Interviewer: The target is a DNA methylase from Lachnospiraceae, possibly just one domain of it.

Target sequence: MRKYKLISALAEETAKEVVRNEESWRRYLNTASRLYKYPFKEQLLIYAQRPDATACASIEIWNEKMHCWVNKGAKGIALIDEDSFSGLKYVFDISDVHKARKIGQFPNLWEMREEHMEAVISRLEKTYGDTDREAGFVGRIREIAGRIAEDCYKELTVLRTISQSITRCRLQP

Starting minibinder: MKKKERRKKFEENIREMIKFMKKGFKDKFTDESEEKILKIMREFDDDDLDDDVYGVIYNVLLYIFFEIFIR

The two are predicted to dock like this:
Amino acid sequence: MRKYKLISALAEETAKEVVRNEESWRRYLNTASRLYKYPFKEQLLIYAQRPDATACASIEIWNEKMHCWVNKGAKGIALIDEDSFSGLKYVFDISDVHKARKIGQFPNLWEMREEHMEAVISRLEKTYGDTDREAGFVGRIREIAGRIAEDCYKELTVLRTISQSITRCRLQP
Amino acid sequence: MKKKERRKKFEENIREMIKFMKKGFKDKFTDESEEKILKIMREFDDDDLDDDVYGVIYNVLLYIFFEIFIR
Repeated sequence: MRKYKLISALAEETAKEVVRNEESWRRYLNTASRLYKYPFKEQLLIYAQRPDATACASIEIWNEKMHCWVNKGAKGIALIDEDSFSGLKYVFDISDVHKARKIGQFPNLWEMREEHMEAVISRLEKTYGDTDREAGFVGRIREIAGRIAEDCYKELTVLRTISQSITRCRLQP
Repeated sequence: MKKKERRKKFEENIREMIKFMKKGFKDKFTDESEEKILKIMREFDDDDLDDDVYGVIYNVLLYIFFEIFIR
């Protein structure tokens, strides 16, 4: 079980690393945006072992469902699988496989579409207020996030005024 | 694909993320922080959403998390 402990520790260490600062989080977001369907722990392990991954599956799924074969020399990505004897399972990224000549099929990769981005932002605007369309997707998210953070900070300020004690921040401009 | 199953998987994924972040951000990521993330998720509770829209919602939550709790 030595490898299980190493992979489990890798997941914990990666979680601490990705939240260390803005640069680390943005690097993680690049991977996570492509892997939203995978559980968060699996996203961390895929990021740590193969940050450029876009679609991962077991060799069984590649062979049997998609008729693709793992390339010679490719190394598997180790994931936690508590239900297995070893506690591990292995997946391979689409870049590490090739299609069988006649019947192989690659899965469609997820991409963010503008109509879906607008639908999500518009829903949030109903609760948190209009955003500047020229700010773009990330900019509009920042406007919304700022409004949510202001409400949190405002609540802490009220509690600080009442208690006159423990709050880290009394007022911020 | 079934709406309830798709939503359930999405919610489980977010709750797993919250669990990991609570360990990493003990002093900054509180029960109040969790409630705000869950409140954002409820903005989409009654919609007929496909998988592609869930991907966008996931990315939005990650950006909001960064802007509120990591910065």

Designer: Every structure and binding outcome here is a computed prediction, not a measurement.

Interviewer: The first trial edits the binder with E32->R + I40->K, both in helix 2. E32 sits near the target's like-charged E155, and I40 rests against its I148. Does the pair weaken or strengthen binding?

Designer: It weakens predicted binding. R32 hydrogen-bonds to target Y153 and K40 forms a salt bridge with target D151, but the binder shifts and loses polar contacts elsewhere. Neither edit can be blamed alone, and neither is kept.

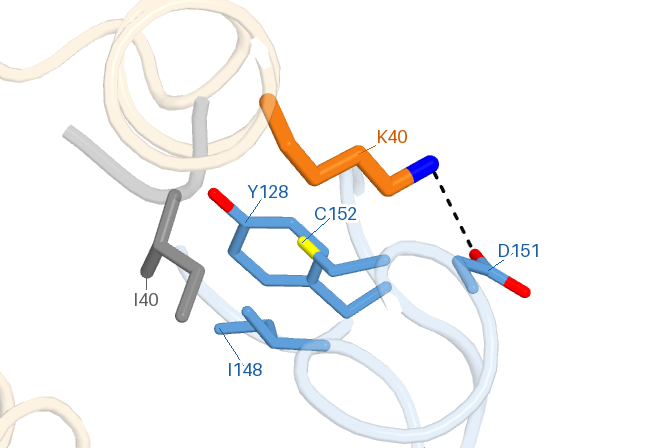
I40->K near target Y128, I148, D151 and C152 (blue), with the old binder overlaid on the new pose, the old side chain gray and the new one orange. Here and below, any dashes link polar atoms that lie close in one sampled model; the discussion ignores those that don't recur across predictions.

Interviewer: In binder helix 3, I64 lies against target A145 and I148. Would the I64->W variant bind less well than the running best?

Designer: Yes, less well by prediction, so I64 stays. Tryptophan touches the same two residues, while contacts change as far away as binder helix 1. Its bulk may disturb how the binder sits.

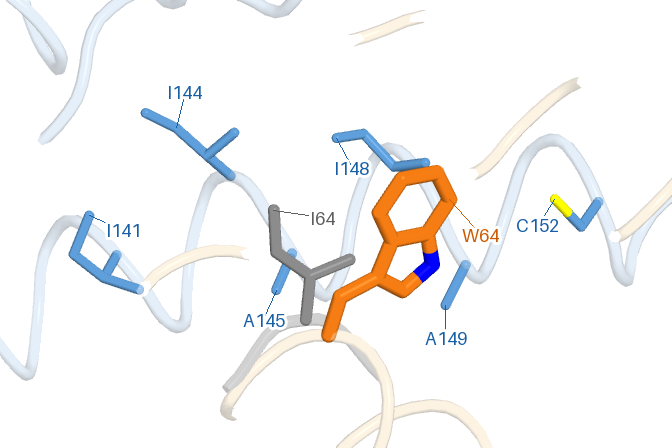
I64->W among target I141, A145, I148 and A149.

Interviewer: I40->V shortens the binder side chain that meets target I148. Might this variant be expected to bind more poorly?

Designer: No, it is expected to bind better, and it becomes the running best. V40 contacts target Y128 instead, and binder L62 picks up target A32. A smaller nonpolar residue may let the helices settle more comfortably.

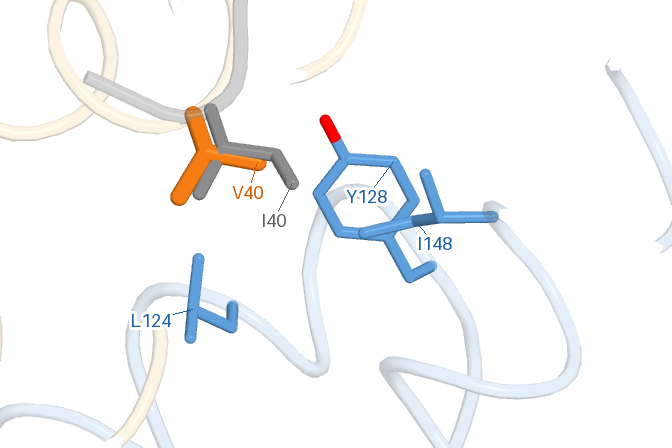
I40->V beside target L124, Y128 and I148.

Interviewer: Binder F66, in helix 3, leans on target E22 and W25. What does F66->W do to binding?

Designer: Nothing notable; predicted binding holds steady, and F66 stays. Tryptophan keeps both partners and adds target N21, but binder I70 loses that same residue, so the changes may cancel.

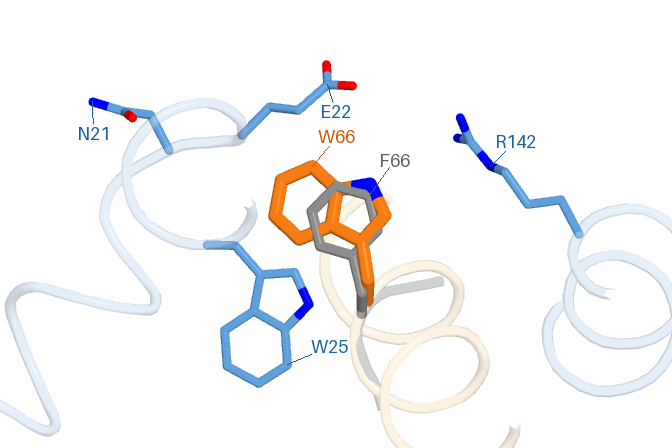
F66->W with target N21, E22, W25 and R142.

Interviewer: In the same helix, N59 contacts target S33 and M112. Does N59->A weaken or strengthen binding?

Designer: It weakens modelled binding and is dropped. Alanine hardly reaches either residue, and binder F20 and I57 lose contacts too. Asparagine probably fills a space that a methyl group cannot.

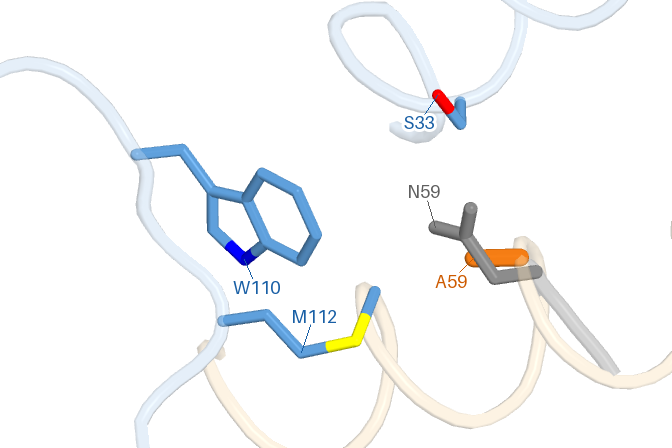
N59->A near target S33, W110 and M112.

Interviewer: Binder V40 now touches target Y128. Would the V40->W variant bind less well than the running best?

Designer: Yes, the prediction is weaker binding, so valine remains. W40 reaches target L124 as well as Y128, but binder E43 and F44 both lose L124. The large ring seems to displace its neighbours, which fits valine also outdoing isoleucine here.

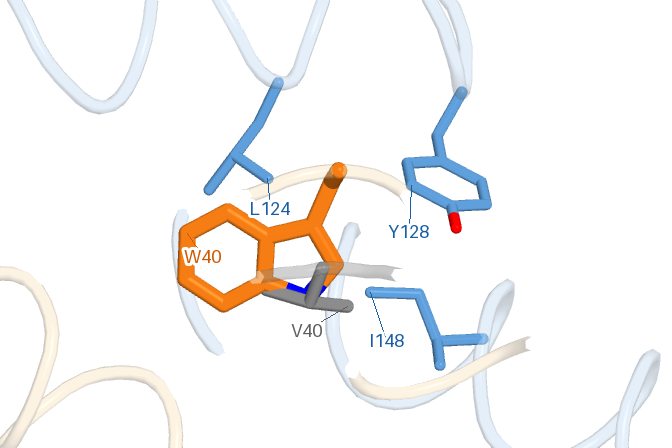
V40->W beside target L124, Y128 and I148.

Interviewer: Next is F25->W + Y58->E. Binder loop residue F25 touches target K16 and V19. Binder Y58, in helix 3, rests on target A32 and Y36 and hydrogen-bonds to Q43. Might this variant bind more poorly?

Designer: Yes, far poorer binding is expected, and both edits are dropped. W25 keeps only target V19, while E58 merely grazes target Y38, F40 and Q43. Trading a well-packed ring for a charge is a plausible cause, though the pairing leaves that unproven.

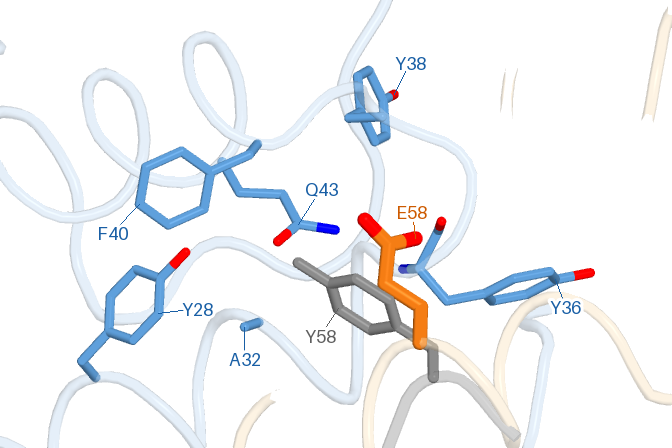
Y58->E among target A32, Y36, Y38, F40 and Q43.

Interviewer: Binder D48, in a loop, has no stable target contact, while V60 in helix 3 meets target L124 and I141. What does D48->E + V60->I do to binding?

Designer: It strengthens predicted binding, so both edits join V40 in the running best. E48 forms a salt bridge with target R123, and I60 rests on target I141. Glutamate's extra reach may steady that bridge, or isoleucine may fit its nonpolar surroundings better; this trial cannot separate them.

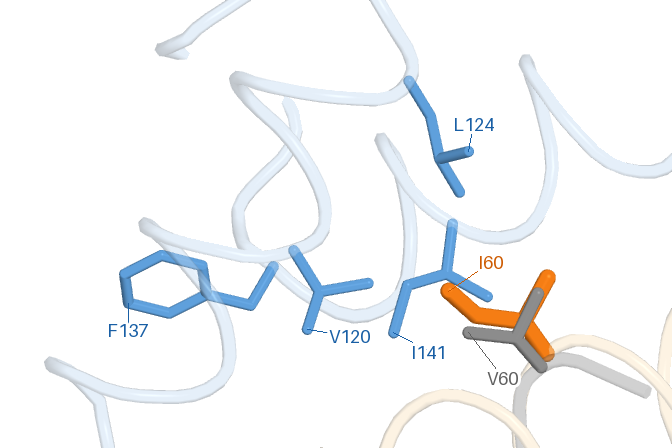
V60->I with target V120, L124, F137 and I141.

Interviewer: R6, in binder helix 1, only brushes target Y36. Would the R6->F variant bind less well than the running best?

Designer: Yes, less well as modelled, so R6 stays. Phenylalanine finds no lasting partner, and the distant binder residues L62 and I70 lose contacts. The local contacts don't explain the decline.

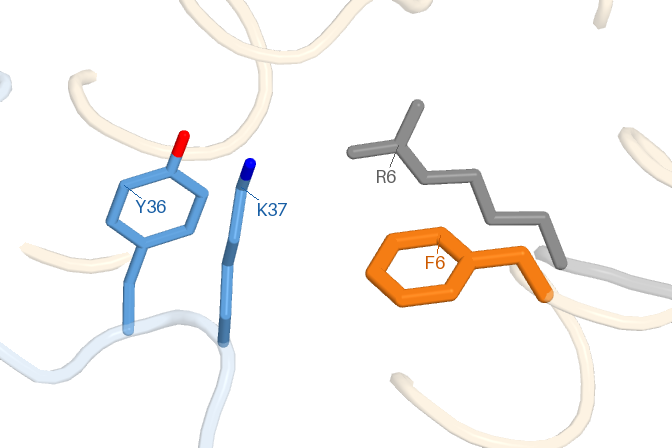
R6->F near target Y36 and K37.

Interviewer: The binder's own S33, in helix 2, lightly touches target C152, E155 and L156. Might S33->D be expected to make binding poorer?

Designer: Yes, poorer binding is expected, and serine stays. D33 settles against target C152, but it puts a negative charge in the neighbourhood of target E155. Repulsion may outweigh the added contact.

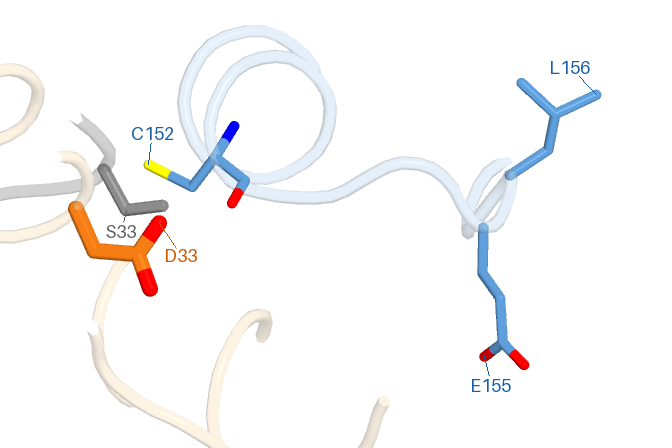
S33->D beside target C152, E155 and L156.

Interviewer: In binder helix 3, Y63 contacts target L29, I141 and R142, and F66 still meets target E22 and W25. What does Y63->E + F66->W do to binding?

Designer: Computed binding is about the same, so the running best stands. E63 forms a salt bridge with target R142, while W66 extends to target R26 and L29. These gains may offset the loss of the tyrosine's packing.

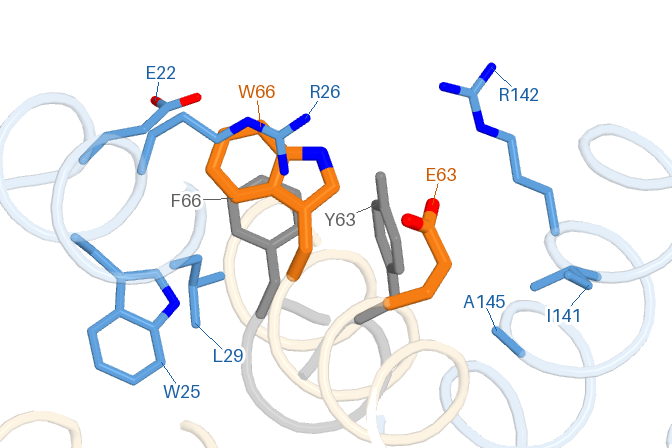
Y63->E + F66->W among target E22, W25, R26, L29, I141 and R142.

Interviewer: And Y63->E alone, replacing the ring that meets target L29, I141 and R142? Does it weaken or strengthen binding?

Designer: Neither; predicted binding is steady, and Y63 stays. E63 makes salt bridges with target R26 and R142 and touches its I141 and A145. This patch offers both nonpolar surface and positive charge, so either side chain apparently serves, without help from W66.

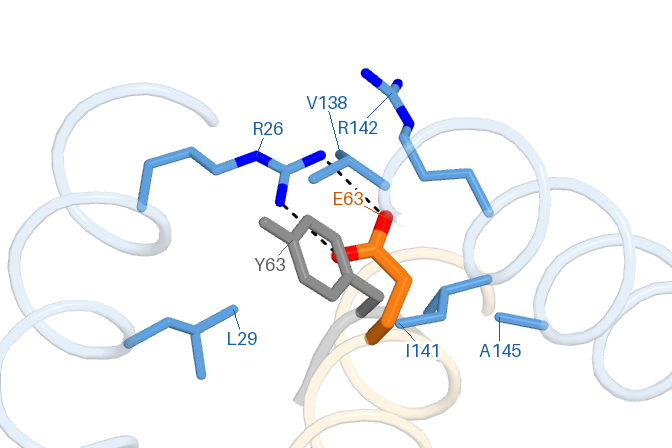
Y63->E with target R26, L29, I141, R142 and A145.

Interviewer: V53, early in binder helix 3, just grazes target V120. Would the V53->I variant bind less well than the running best?

Designer: No, it is predicted to bind about as well, and it isn't carried forward. I53 makes fuller contact with target H116 and V120, but extra packing here seems to add little.

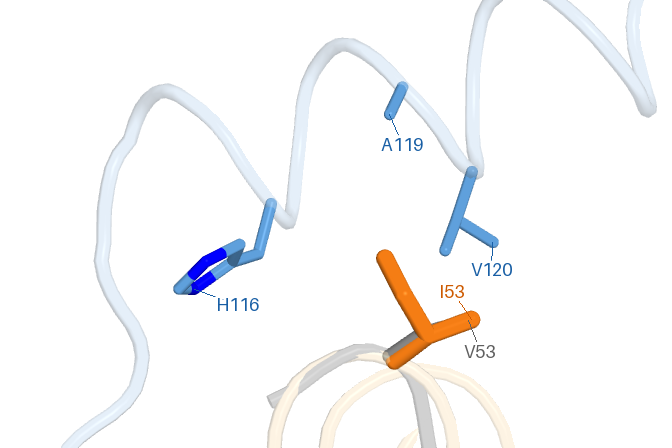
V53->I near target H116, A119 and V120.

Interviewer: Its neighbour Y54 lies against target Y36. Might the Y54->M variant bind more poorly?

Designer: Yes, weaker binding is expected, so tyrosine remains. Methionine still touches target Y36, though binder I70 loses target V19 and W25. A flat, rigid ring may suit the target's tyrosine better than a flexible chain does.

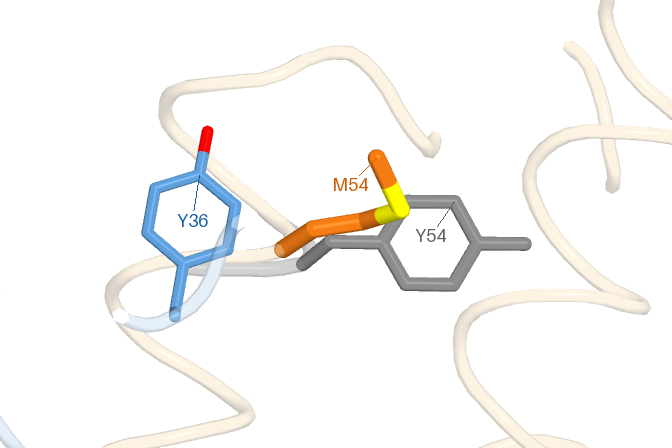
Y54->M beside target Y36.

Interviewer: Binder loop residue E48 has its salt bridge with target R123. What does E48->R do to binding?

Designer: It greatly weakens predicted binding and is dropped. R48 has no stable partner, and the bridge from binder D51 to target K37 disappears too. Reversing the charge probably turns attraction to R123 into repulsion. That supports an acid here, but doesn't show how much D48->E contributes by itself.

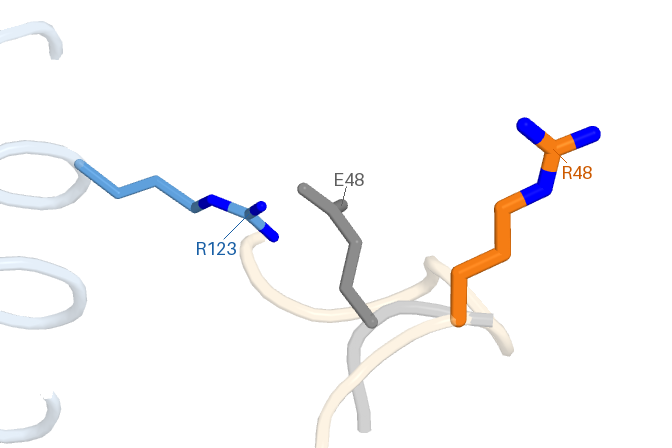
E48->R near target R123.

Interviewer: Which design comes out best overall?

Designer: The one carrying I40->V + D48->E + V60->I. It is predicted to bind far better than the start, with a confidently modelled interface.

Its sequence is: MKKKERRKKFEENIREMIKFMKKGFKDKFTDESEEKILKVMREFDDDELDDDVYGVIYNILLYIFFEIFIR

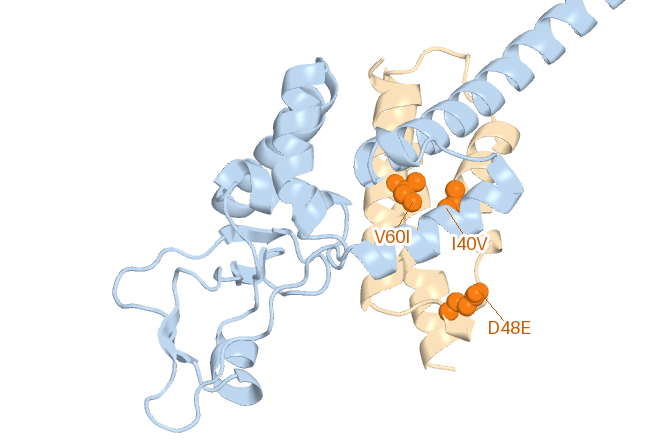
The final complex, with the target pale blue, the binder pale orange and the side chains that differ from the start as orange spheres.

Interviewer: So what does this target want from a binder?

Designer: The predictions favor a largely nonpolar helix 3 carrying much of the interface. Binder V56 meets target M112 and V120, I60 meets target I141, and I64 meets target A145 and I148, while binder F65, F66 and I70 gather around target W25. From helix 1, M17 and F20 cover target F40. Several of these positions are never edited, so their importance is inferred from contacts alone.

Among the edited binder positions, the predictions favor a small nonpolar residue at 40, tyrosine over methionine at 54, and asparagine over alanine at 59. Tyrosine at 58 probably matters too, though that evidence comes from a paired edit. Position 48 is best kept acidic, facing target R123, alongside the salt bridges from binder D51 to target K37 and from binder K36 to target D151. There is latitude for valine or isoleucine at 53, tyrosine or glutamate at 63, and phenylalanine or tryptophan at 66.

They disfavor tryptophan at binder positions 40 and 64, aspartate at 33, phenylalanine at 6 and, especially, arginine at 48. A new contact does not by itself improve predicted binding, so weigh each gain against what the rest of the interface gives up.